Substitutions in a minibinder against a putative enzyme from Enterobacteriaceae

The target was a putative enzyme from Enterobacteriaceae, possibly a single domain of it.

Target sequence: MLGLINQPEHFKQWFGEFITQSRHELDVAPPEPPYQPDEIYDALQQGDTLERLGGLRVLRIDGEVFVNGEKTQLPAPSGLDALATHLTLRADHFGDALEDPSFLAMLAALVNSGYWFFGD

Starting binder sequence: QSRYAEEQRRELREIIERNGRVSMLLSDEEWDELRRTFARGVREFPPEEQEVLIDLFDLVRAAA

Predicted structure:
């Protein structure tokens, strides 16, 4: 712990992972079959919305976003921080990030983990 | 030890305030529960370190 206190970037990562990790079993329902990234894109562009799983913890701190105990693999572009600030997400919340294949792949991984799901 | 703790608080505060971006969408009840869970989770550390960690938790909550 003292080493974490003396190294602010290590502390920030540990802190974000610690406070977003659920201490209760999340009621995830991963989709079957899994979504492909282009299917996520098409659904959002058609007006479908992503709903955040109840009990999921998402923290944005500075340029980093943590979801359920894990730091996201990409820096937090404006599209990523929408995940921390909205329970219901529409295409316009992501802006130009939807045109980034790496962002879509990351978003699909989150949906396929059951952390977000398409409402209705 | 306390000198390091105050420096860590100052550094985290500066990071938070530089862009004003801490976001975690929780109700007050969820924040209270998280604080209790966090306090229990750090109990294995010396009391001085626990105090630093709780202070930093409260700083993040205040900024969210």
């Amino acid at each position: 712990m003292l080493g974490l206190i003396n190294q602010p970037e290590h502390f920030k990562q540990w802190f974000g992972e610690f406070i977003t990790q659920s201490r209760h079993e999340l009621d995830v329902a991963p989709p079957e079959p899994p979504y492909q990234p282009d299917e996520i894109y098409d659904a959002l562009q058609q007006g479908d919305t992503l709903e955040r799983l109840g009990g999921l913890r998402v923290l944005r701190i500075d340029g980093e976003v943590f979801v359920n105990g894990e730091k996201t693999q990409l820096p937090a572009p404006s599209g990523l921080d929408a995940l921390a600030t909205h329970l219901t997400l529409r295409a316009d919340h992501f802006g130009d990030a939807l045109e980034d294949p790496s962002f879509l792949a990351m978003l699909a991984a989150l949906v396929n983990s059951g952390y977000w799901f398409f409402g209705d | 030890q306390s000198r390091y703790a105050e420096e860590q608080r100052r550094e985290l505060r500066e990071i938070i305030e530089r862009n004003g971006r801490v976001s975690m969408l929780l109700s007050d009840e969820e924040w209270d529960e998280l604080r209790r869970t966090f306090a229990r989770g750090v109990r294995e550390f010396p009391p001085e370190e626990q105090e630093v960690l709780i202070d930093l938790f409260d700083l993040v909550r205040a900024a969210a």

All structures and binding effects described here were predicted by computation, and none was measured.

Trial 1 introduced T37R into helix 2 of the starting binder, which served as the first baseline. The threonine lay against target R23. The substitution was computed to be roughly neutral and was not kept. The arginine still touched R23 and hydrogen-bonded to the backbone of target F18 and Q21, but it also approached target R57. Repulsion between the positive charges may have offset the new bonds.

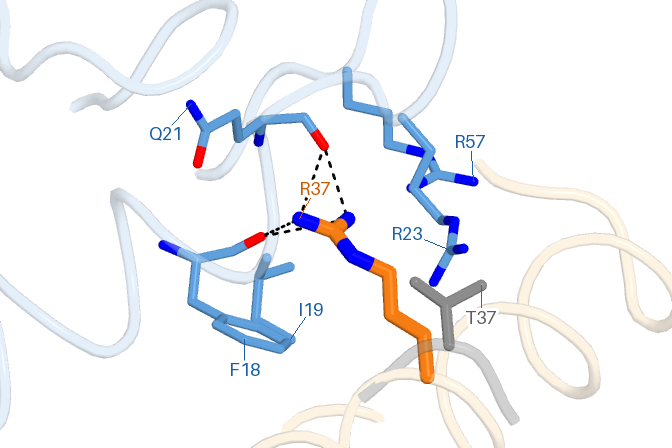
T37R near target F18, Q21, R23 and R57, with the old side chain in gray, the new one in orange and target residues in blue. Each close-up shows one of several predicted models, with close polar atoms joined by dashes; the text counts only contacts that most of the models share.

Trial 2 tested I15R/L25A. Binder I15, in helix 1, touched target D62, while the loop residue L25 rested on target H86 and L87 and formed a backbone hydrogen bond to target R52. The pair was computed to be unfavorable and was dropped. The binder could not be placed reliably, so the contacts offered no explanation, and neither substitution could be singled out.

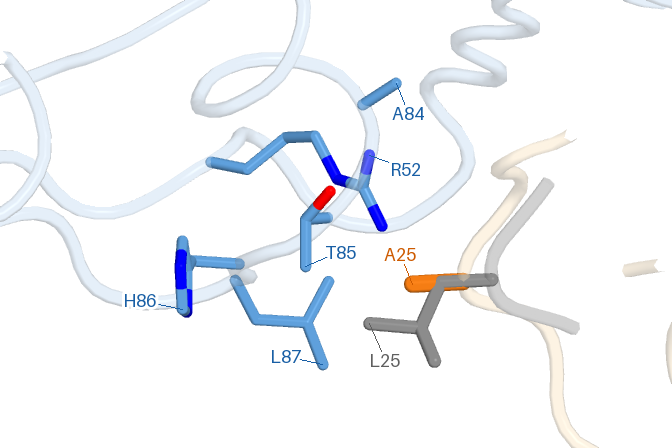
L25A with target R52, H86 and L87.

In trial 3, I15S alone replaced the isoleucine beside target D62 with a small polar residue. Its computed effect was negligible, and the baseline stood. The serine hydrogen-bonded to D62, while binder L25 lost its backbone bond to target R52. A polar contact apparently served about as well as a nonpolar one here, at least in the starting design.

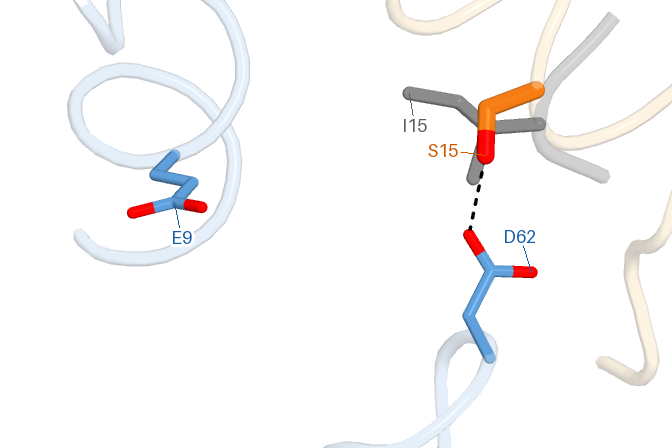
I15S with target E9 and D62.

Trial 4 made the substitution E49V in helix 3, where the glutamate had contacted target L2. This was computed to be strongly favorable and became the baseline. The valine settled against target F11. In helix 1, binder Q8 also reached F11 and binder I15 gained target P8 and K12, although the backbone bonds from binder R21 to target D62 and binder L25 to target R52 were lost. A nonpolar side chain probably suited the surroundings of the F11 ring better than a carboxylate, which is costly to remove from water.

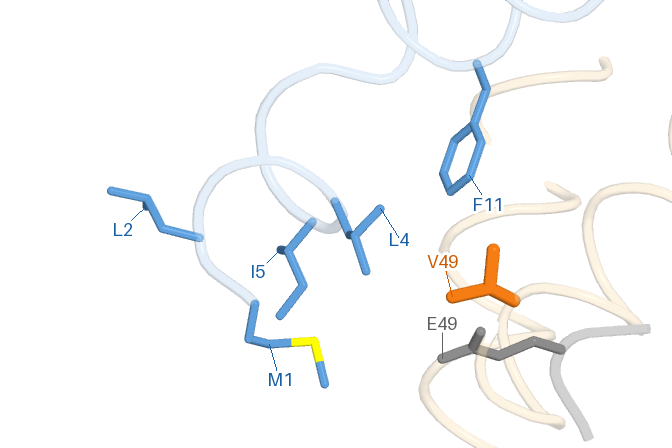
E49V among target M1, L2, I5 and F11.

Trial 5 placed W31H in helix 2, at a tryptophan with no persistent target contact. The change was computed to be strongly unfavorable and was discarded. No reliable binding arrangement emerged. The large indole may have supported the binder's own fold in a way that the smaller, more polar histidine could not, but the interface contacts did not explain the result.

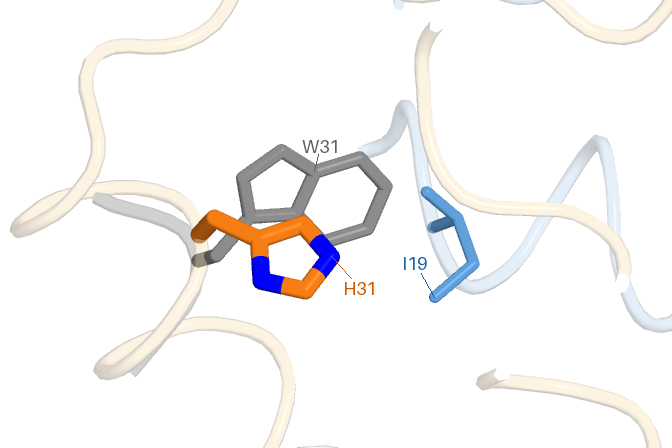
W31H with target I19.

In trial 6, Y4R replaced a helix 1 tyrosine that leaned on target I5. It was computed to be highly unfavorable, so the tyrosine stayed. The arginine hydrogen-bonded to target N6 instead. Binder Q8 and I15 lost target F11 and K12, respectively, and binder R18 lost a salt bridge to target E9. Exchanging the ring for a flexible, charged chain seemed to have disturbed the seating of the whole helix.

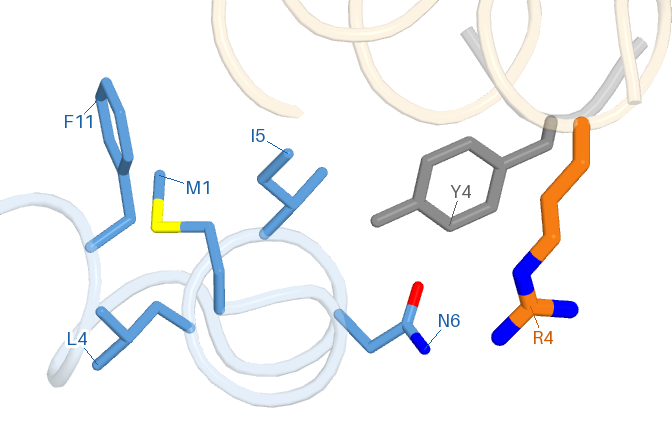
Y4R with target I5, N6 and F11.

Trial 7 tested I15L, at a binder residue that by then touched target P8, K12 and D62. The computed effect was strongly unfavorable, and the baseline was retained. Leucine held none of these contacts steadily, and the salt bridge from binder R18 to target E9 disappeared. The beta-branched shape of isoleucine may have become important once E49V had widened its contacts, which would fit the earlier tolerance of serine.

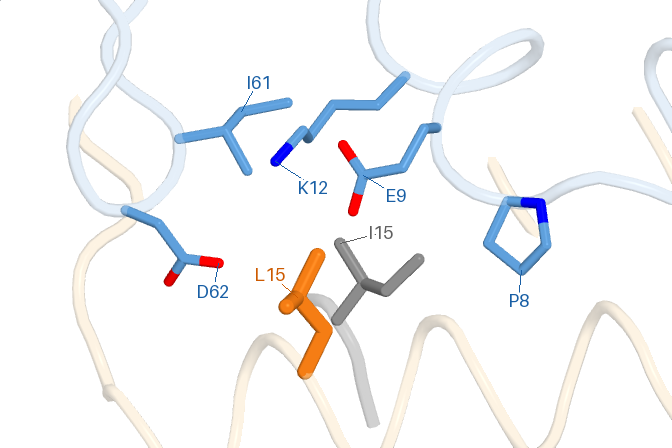
I15L with target P8, K12 and D62.

With Y4V, trial 8 put a small nonpolar residue in place of the tyrosine on target I5. The substitution was computed to be very unfavorable and was not adopted. Valine still touched I5, but binder R18 lost its salt bridge to target E9, and binder R21 moved near the similarly charged target R60. Contact with I5 alone was evidently insufficient, suggesting a need for the tyrosine's size or hydroxyl group.

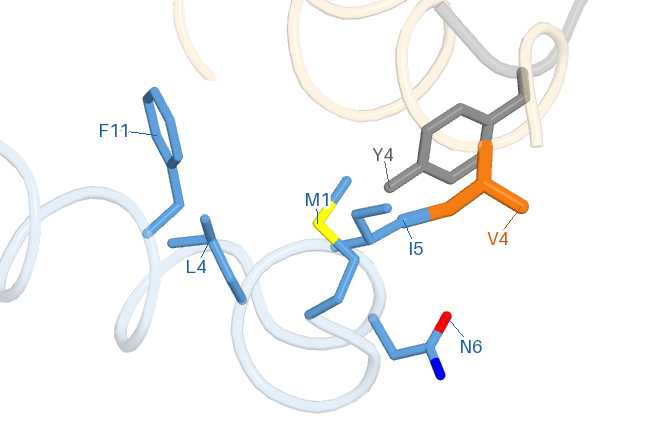
Y4V with target L4, I5 and F11.

Trial 9 added a hydroxyl through F45Y, in the loop between helices 2 and 3, where the phenylalanine lay against target W14. This was computed to be unfavorable and was set aside. The tyrosine contacted target L2 instead, and binder Q8 and V49 both came away from target F11. The more polar ring may have fitted poorly beside W14 and shifted the neighboring nonpolar contacts.

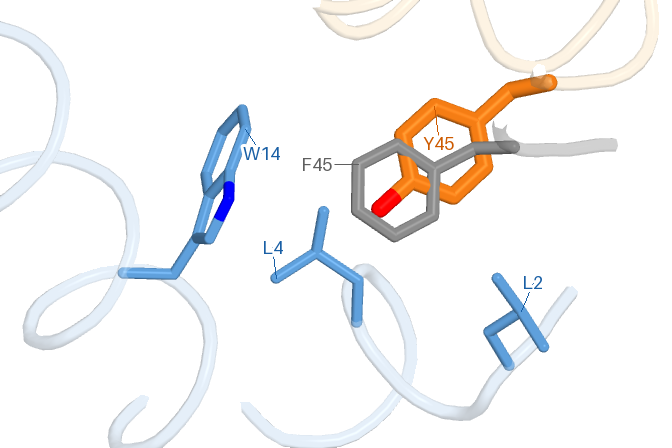
F45Y with target L2, L4 and W14.

Trial 10 introduced R18H in the loop after helix 1. The arginine formed salt bridges with target E9 and D62, while also lying near the positive target K12. The result was computed to be strongly unfavorable, leaving the baseline unchanged. Histidine made no lasting target contact, and helix 1 lost contacts with target P8, F11 and K12. Being shorter and mostly uncharged, it probably could not bridge the two carboxylates.

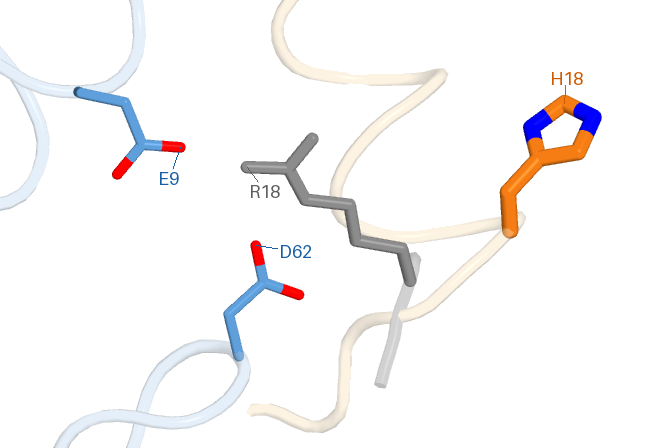
R18H with target E9 and D62.

In trial 11, R18A cut the same partner of target E9 and D62 back to a methyl group. This too was computed to be highly unfavorable and was rejected. Alanine did not engage the target, and binder N19 and R21 lost backbone hydrogen bonds to target R60. Both replacements suggested that the reach and charge of arginine helped to anchor this loop.

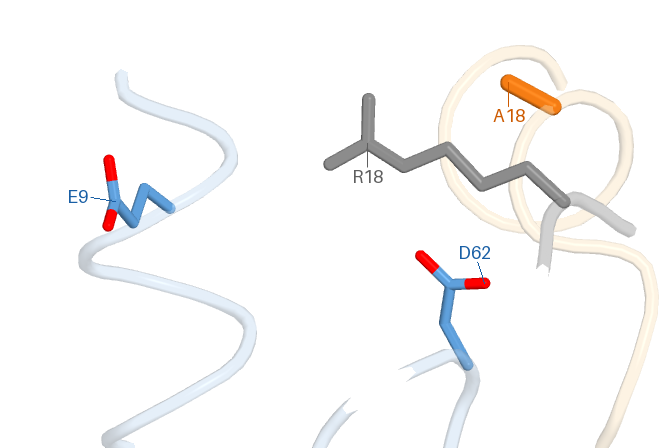
R18A with target E9 and D62.

Trial 12 tested E11A/V42A. Binder E11 in helix 1 touched target P8, and binder V42 in helix 2 touched target W14. Together the substitutions were computed to be strongly unfavorable, and the pair was not kept. Binder A11 stayed on P8, but A42 no longer reached W14, and binder Q8 and V49 lost target F11. Reduced coverage of these aromatic residues was a plausible cause, although neither substitution was tested alone.

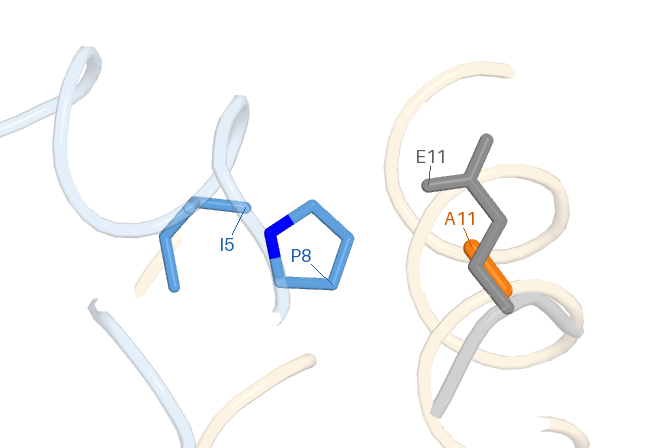
E11A with target I5 and P8.

Trial 13 examined E11A/F38L, changing the glutamate on target P8 along with a helix 2 phenylalanine that contacted target W14, F15 and F18. The combination was computed to be favorable and joined E49V in the baseline. Alanine retained P8 and leucine retained W14 and F18, while binder T37 gained target F18 and binder I15 lost target K12. Leucine may have let helix 2 settle differently, or alanine may have helped by favoring a helix, and the credit could not be divided. The presence of E11A in both pairs did point toward V42A as the likelier liability in trial 12.

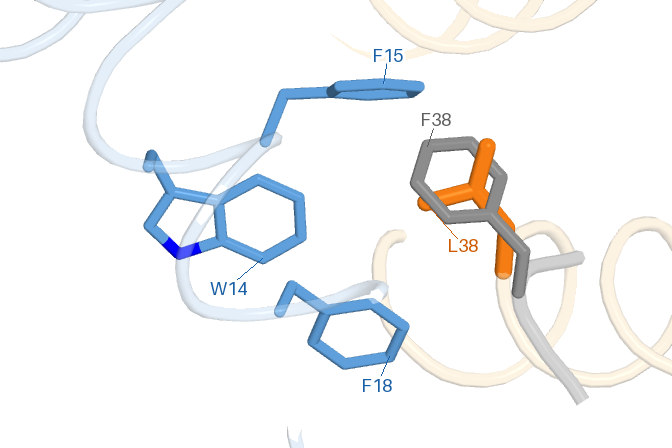
F38L with target W14, F15 and F18.

In trial 14, L25V/L38V shortened two binder leucines, the first lying on target H86 and L87 and the second on target W14 and F18. The computed outcome was very unfavorable, and both leucines remained. Binder V25 traded H86 for target T85 and made a backbone bond to target R52, whereas binder V38 kept only F18. Valine may have been too short to span these surfaces, though the two effects were not separated.

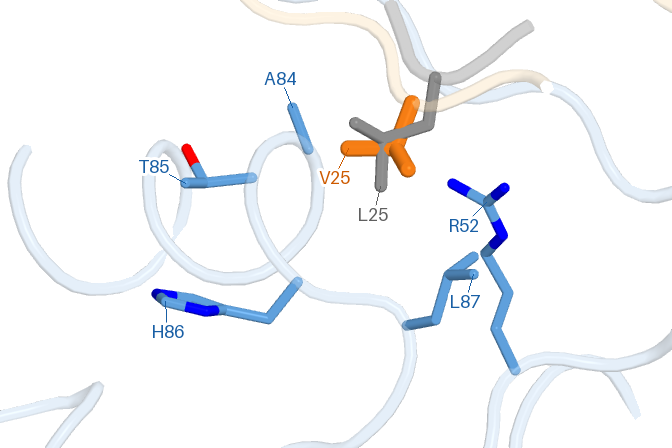
L25V with target R52, T85, H86 and L87.

Trial 15 made the loop substitution N19Y. The asparagine hydrogen-bonded to target D62 and, through its backbone, to target R60. The change was computed to be strongly unfavorable and was discarded. Tyrosine only grazed D62, and binder R18 lost its salt bridge to that residue. The bulky ring probably could not fit into a polar network that accommodated the compact amide.

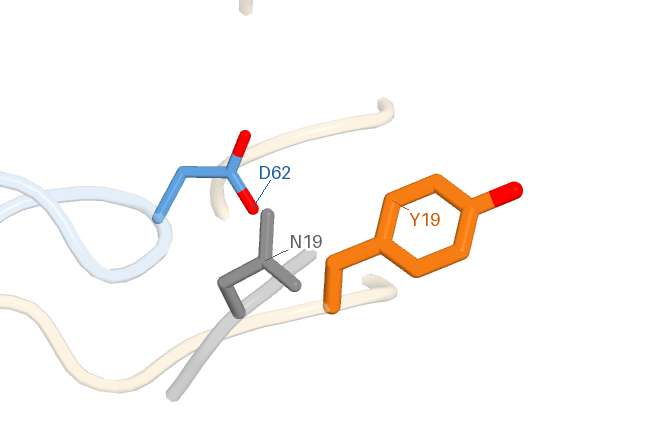
N19Y beside target D62, with the old binder laid onto the new pose.

Trial 16 introduced Y4R/I16L in helix 1. In this baseline, binder Y4 hydrogen-bonded to the backbone of target I5 and touched target F11, while binder I16 lay on target I61 and shared a backbone hydrogen bond with target D62. The pair was computed to be highly unfavorable and was dropped. The arginine merely brushed target N6, and the leucine scarcely reached I61. Y4R had already been costly alone and might have accounted for the result, leaving the effect of I16L uncertain.

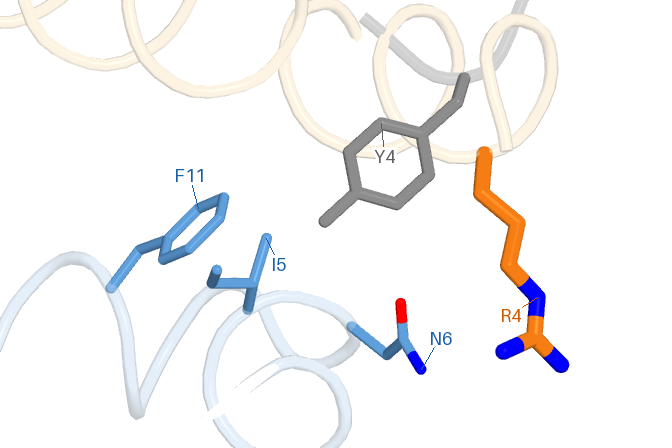
Y4R near target I5, N6 and F11.

Trial 17 tested P46N/V52A. Binder P46, in the loop before helix 3, had no stable target contact, and V52 within that helix touched target F11. These substitutions were computed to be strongly unfavorable and were not retained. Neither new residue engaged the target, and binder S23 lost its backbone pairing with target R60. Less coverage of F11, a more flexible loop without proline, or both could have been responsible.

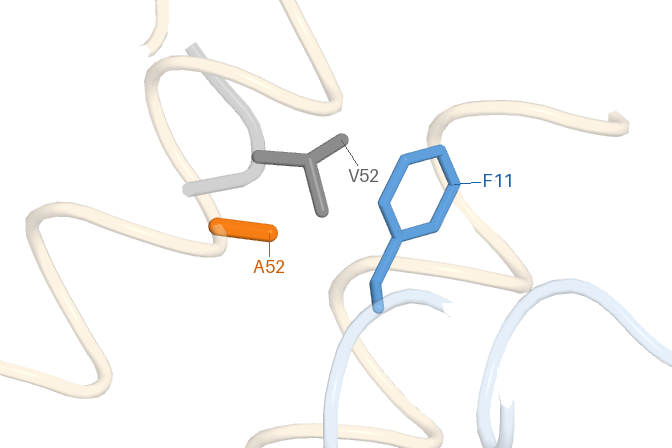
V52A with target F11.

In trial 18, L12H replaced a helix 1 leucine lying against target P8 and F11. It was computed to make little difference, and the baseline kept its leucine. Histidine preserved both contacts and added a hydrogen bond to the P8 backbone. That bond may have roughly repaid the cost of burying a more polar side chain.

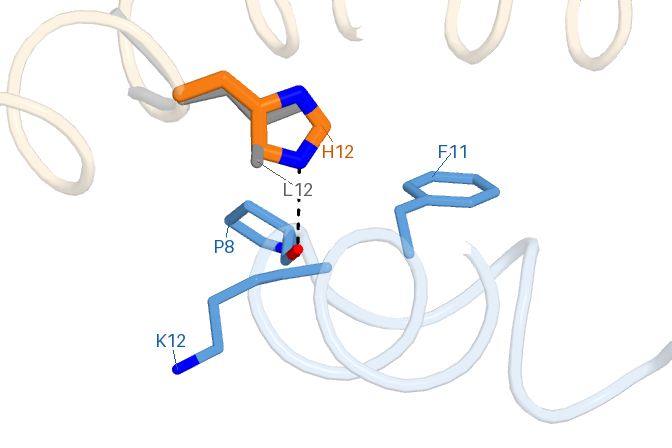
L12H with target P8, F11 and K12.

Trial 19 placed Q8W in helix 1, where the glutamine touched target F11. The substitution was computed to be very unfavorable and was rejected. Tryptophan contacted target Q7 as well as F11, but binder V52 lost F11 and binder N19 lost its backbone bond to target R60. The indole may have crowded a site already shared by several side chains and displaced the binder.

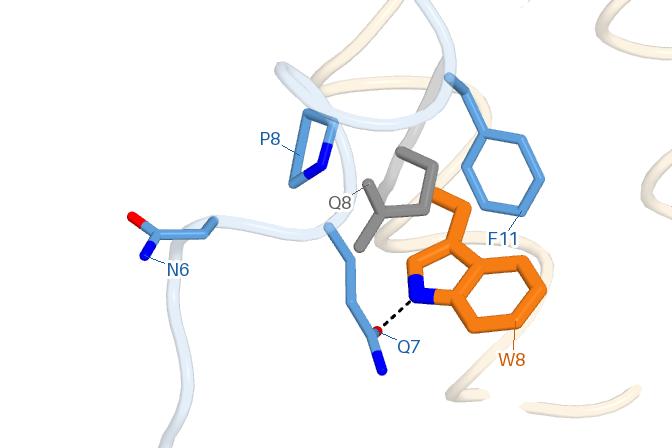
Q8W with target Q7, P8 and F11.

The best design overall was the E11A/F38L/E49V variant from trial 13. Its substitutions together were computed to be strongly favorable relative to the start, and its interface was predicted with confidence.

Final binder sequence: QSRYAEEQRRALREIIERNGRVSMLLSDEEWDELRRTLARGVREFPPEVQEVLIDLFDLVRAAA

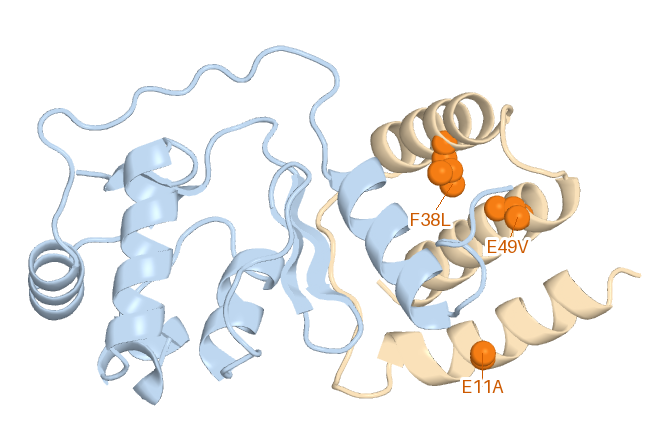
The final complex, with the target in pale blue, the binder in pale orange and the side chains that differ from the start as orange spheres.

Overall, the predictions favored closely fitted nonpolar coverage of the target's aromatic residues F11, W14, F15 and F18. Binder Y4, Q8, L12, V49, V52 and L53 surrounded F11, and replacing glutamate with valine at position 49 gave the clearest predicted gain. Binder L38, V42 and F45 covered W14, binder L56, F57 and V60 covered F15, and binder T37 and L38 met F18. Alongside these, binder M24 and L34 lay on target I19, and binder L25 on target H86 and L87.

Around target R60 and D62, the predictions favored a polar loop, with a long cation at binder position 18, a compact amide at 19 and backbone hydrogen bonds from 19, 21 and 23. They also favored keeping tyrosine at 4, tryptophan at 31 and, once V49 was present, isoleucine at 15. They disfavored bulky rings at 8 and 19, a hydroxyl on the ring at 45, and the paired changes that shortened L25, L38, V42 or V52. Many unfavorable variants also brought binder R21 close to the like charge of target R60, although this was not shown to be a cause. Added hydrogen bonds at binder positions 12, 15 and 37 brought no clear predicted gain in binding.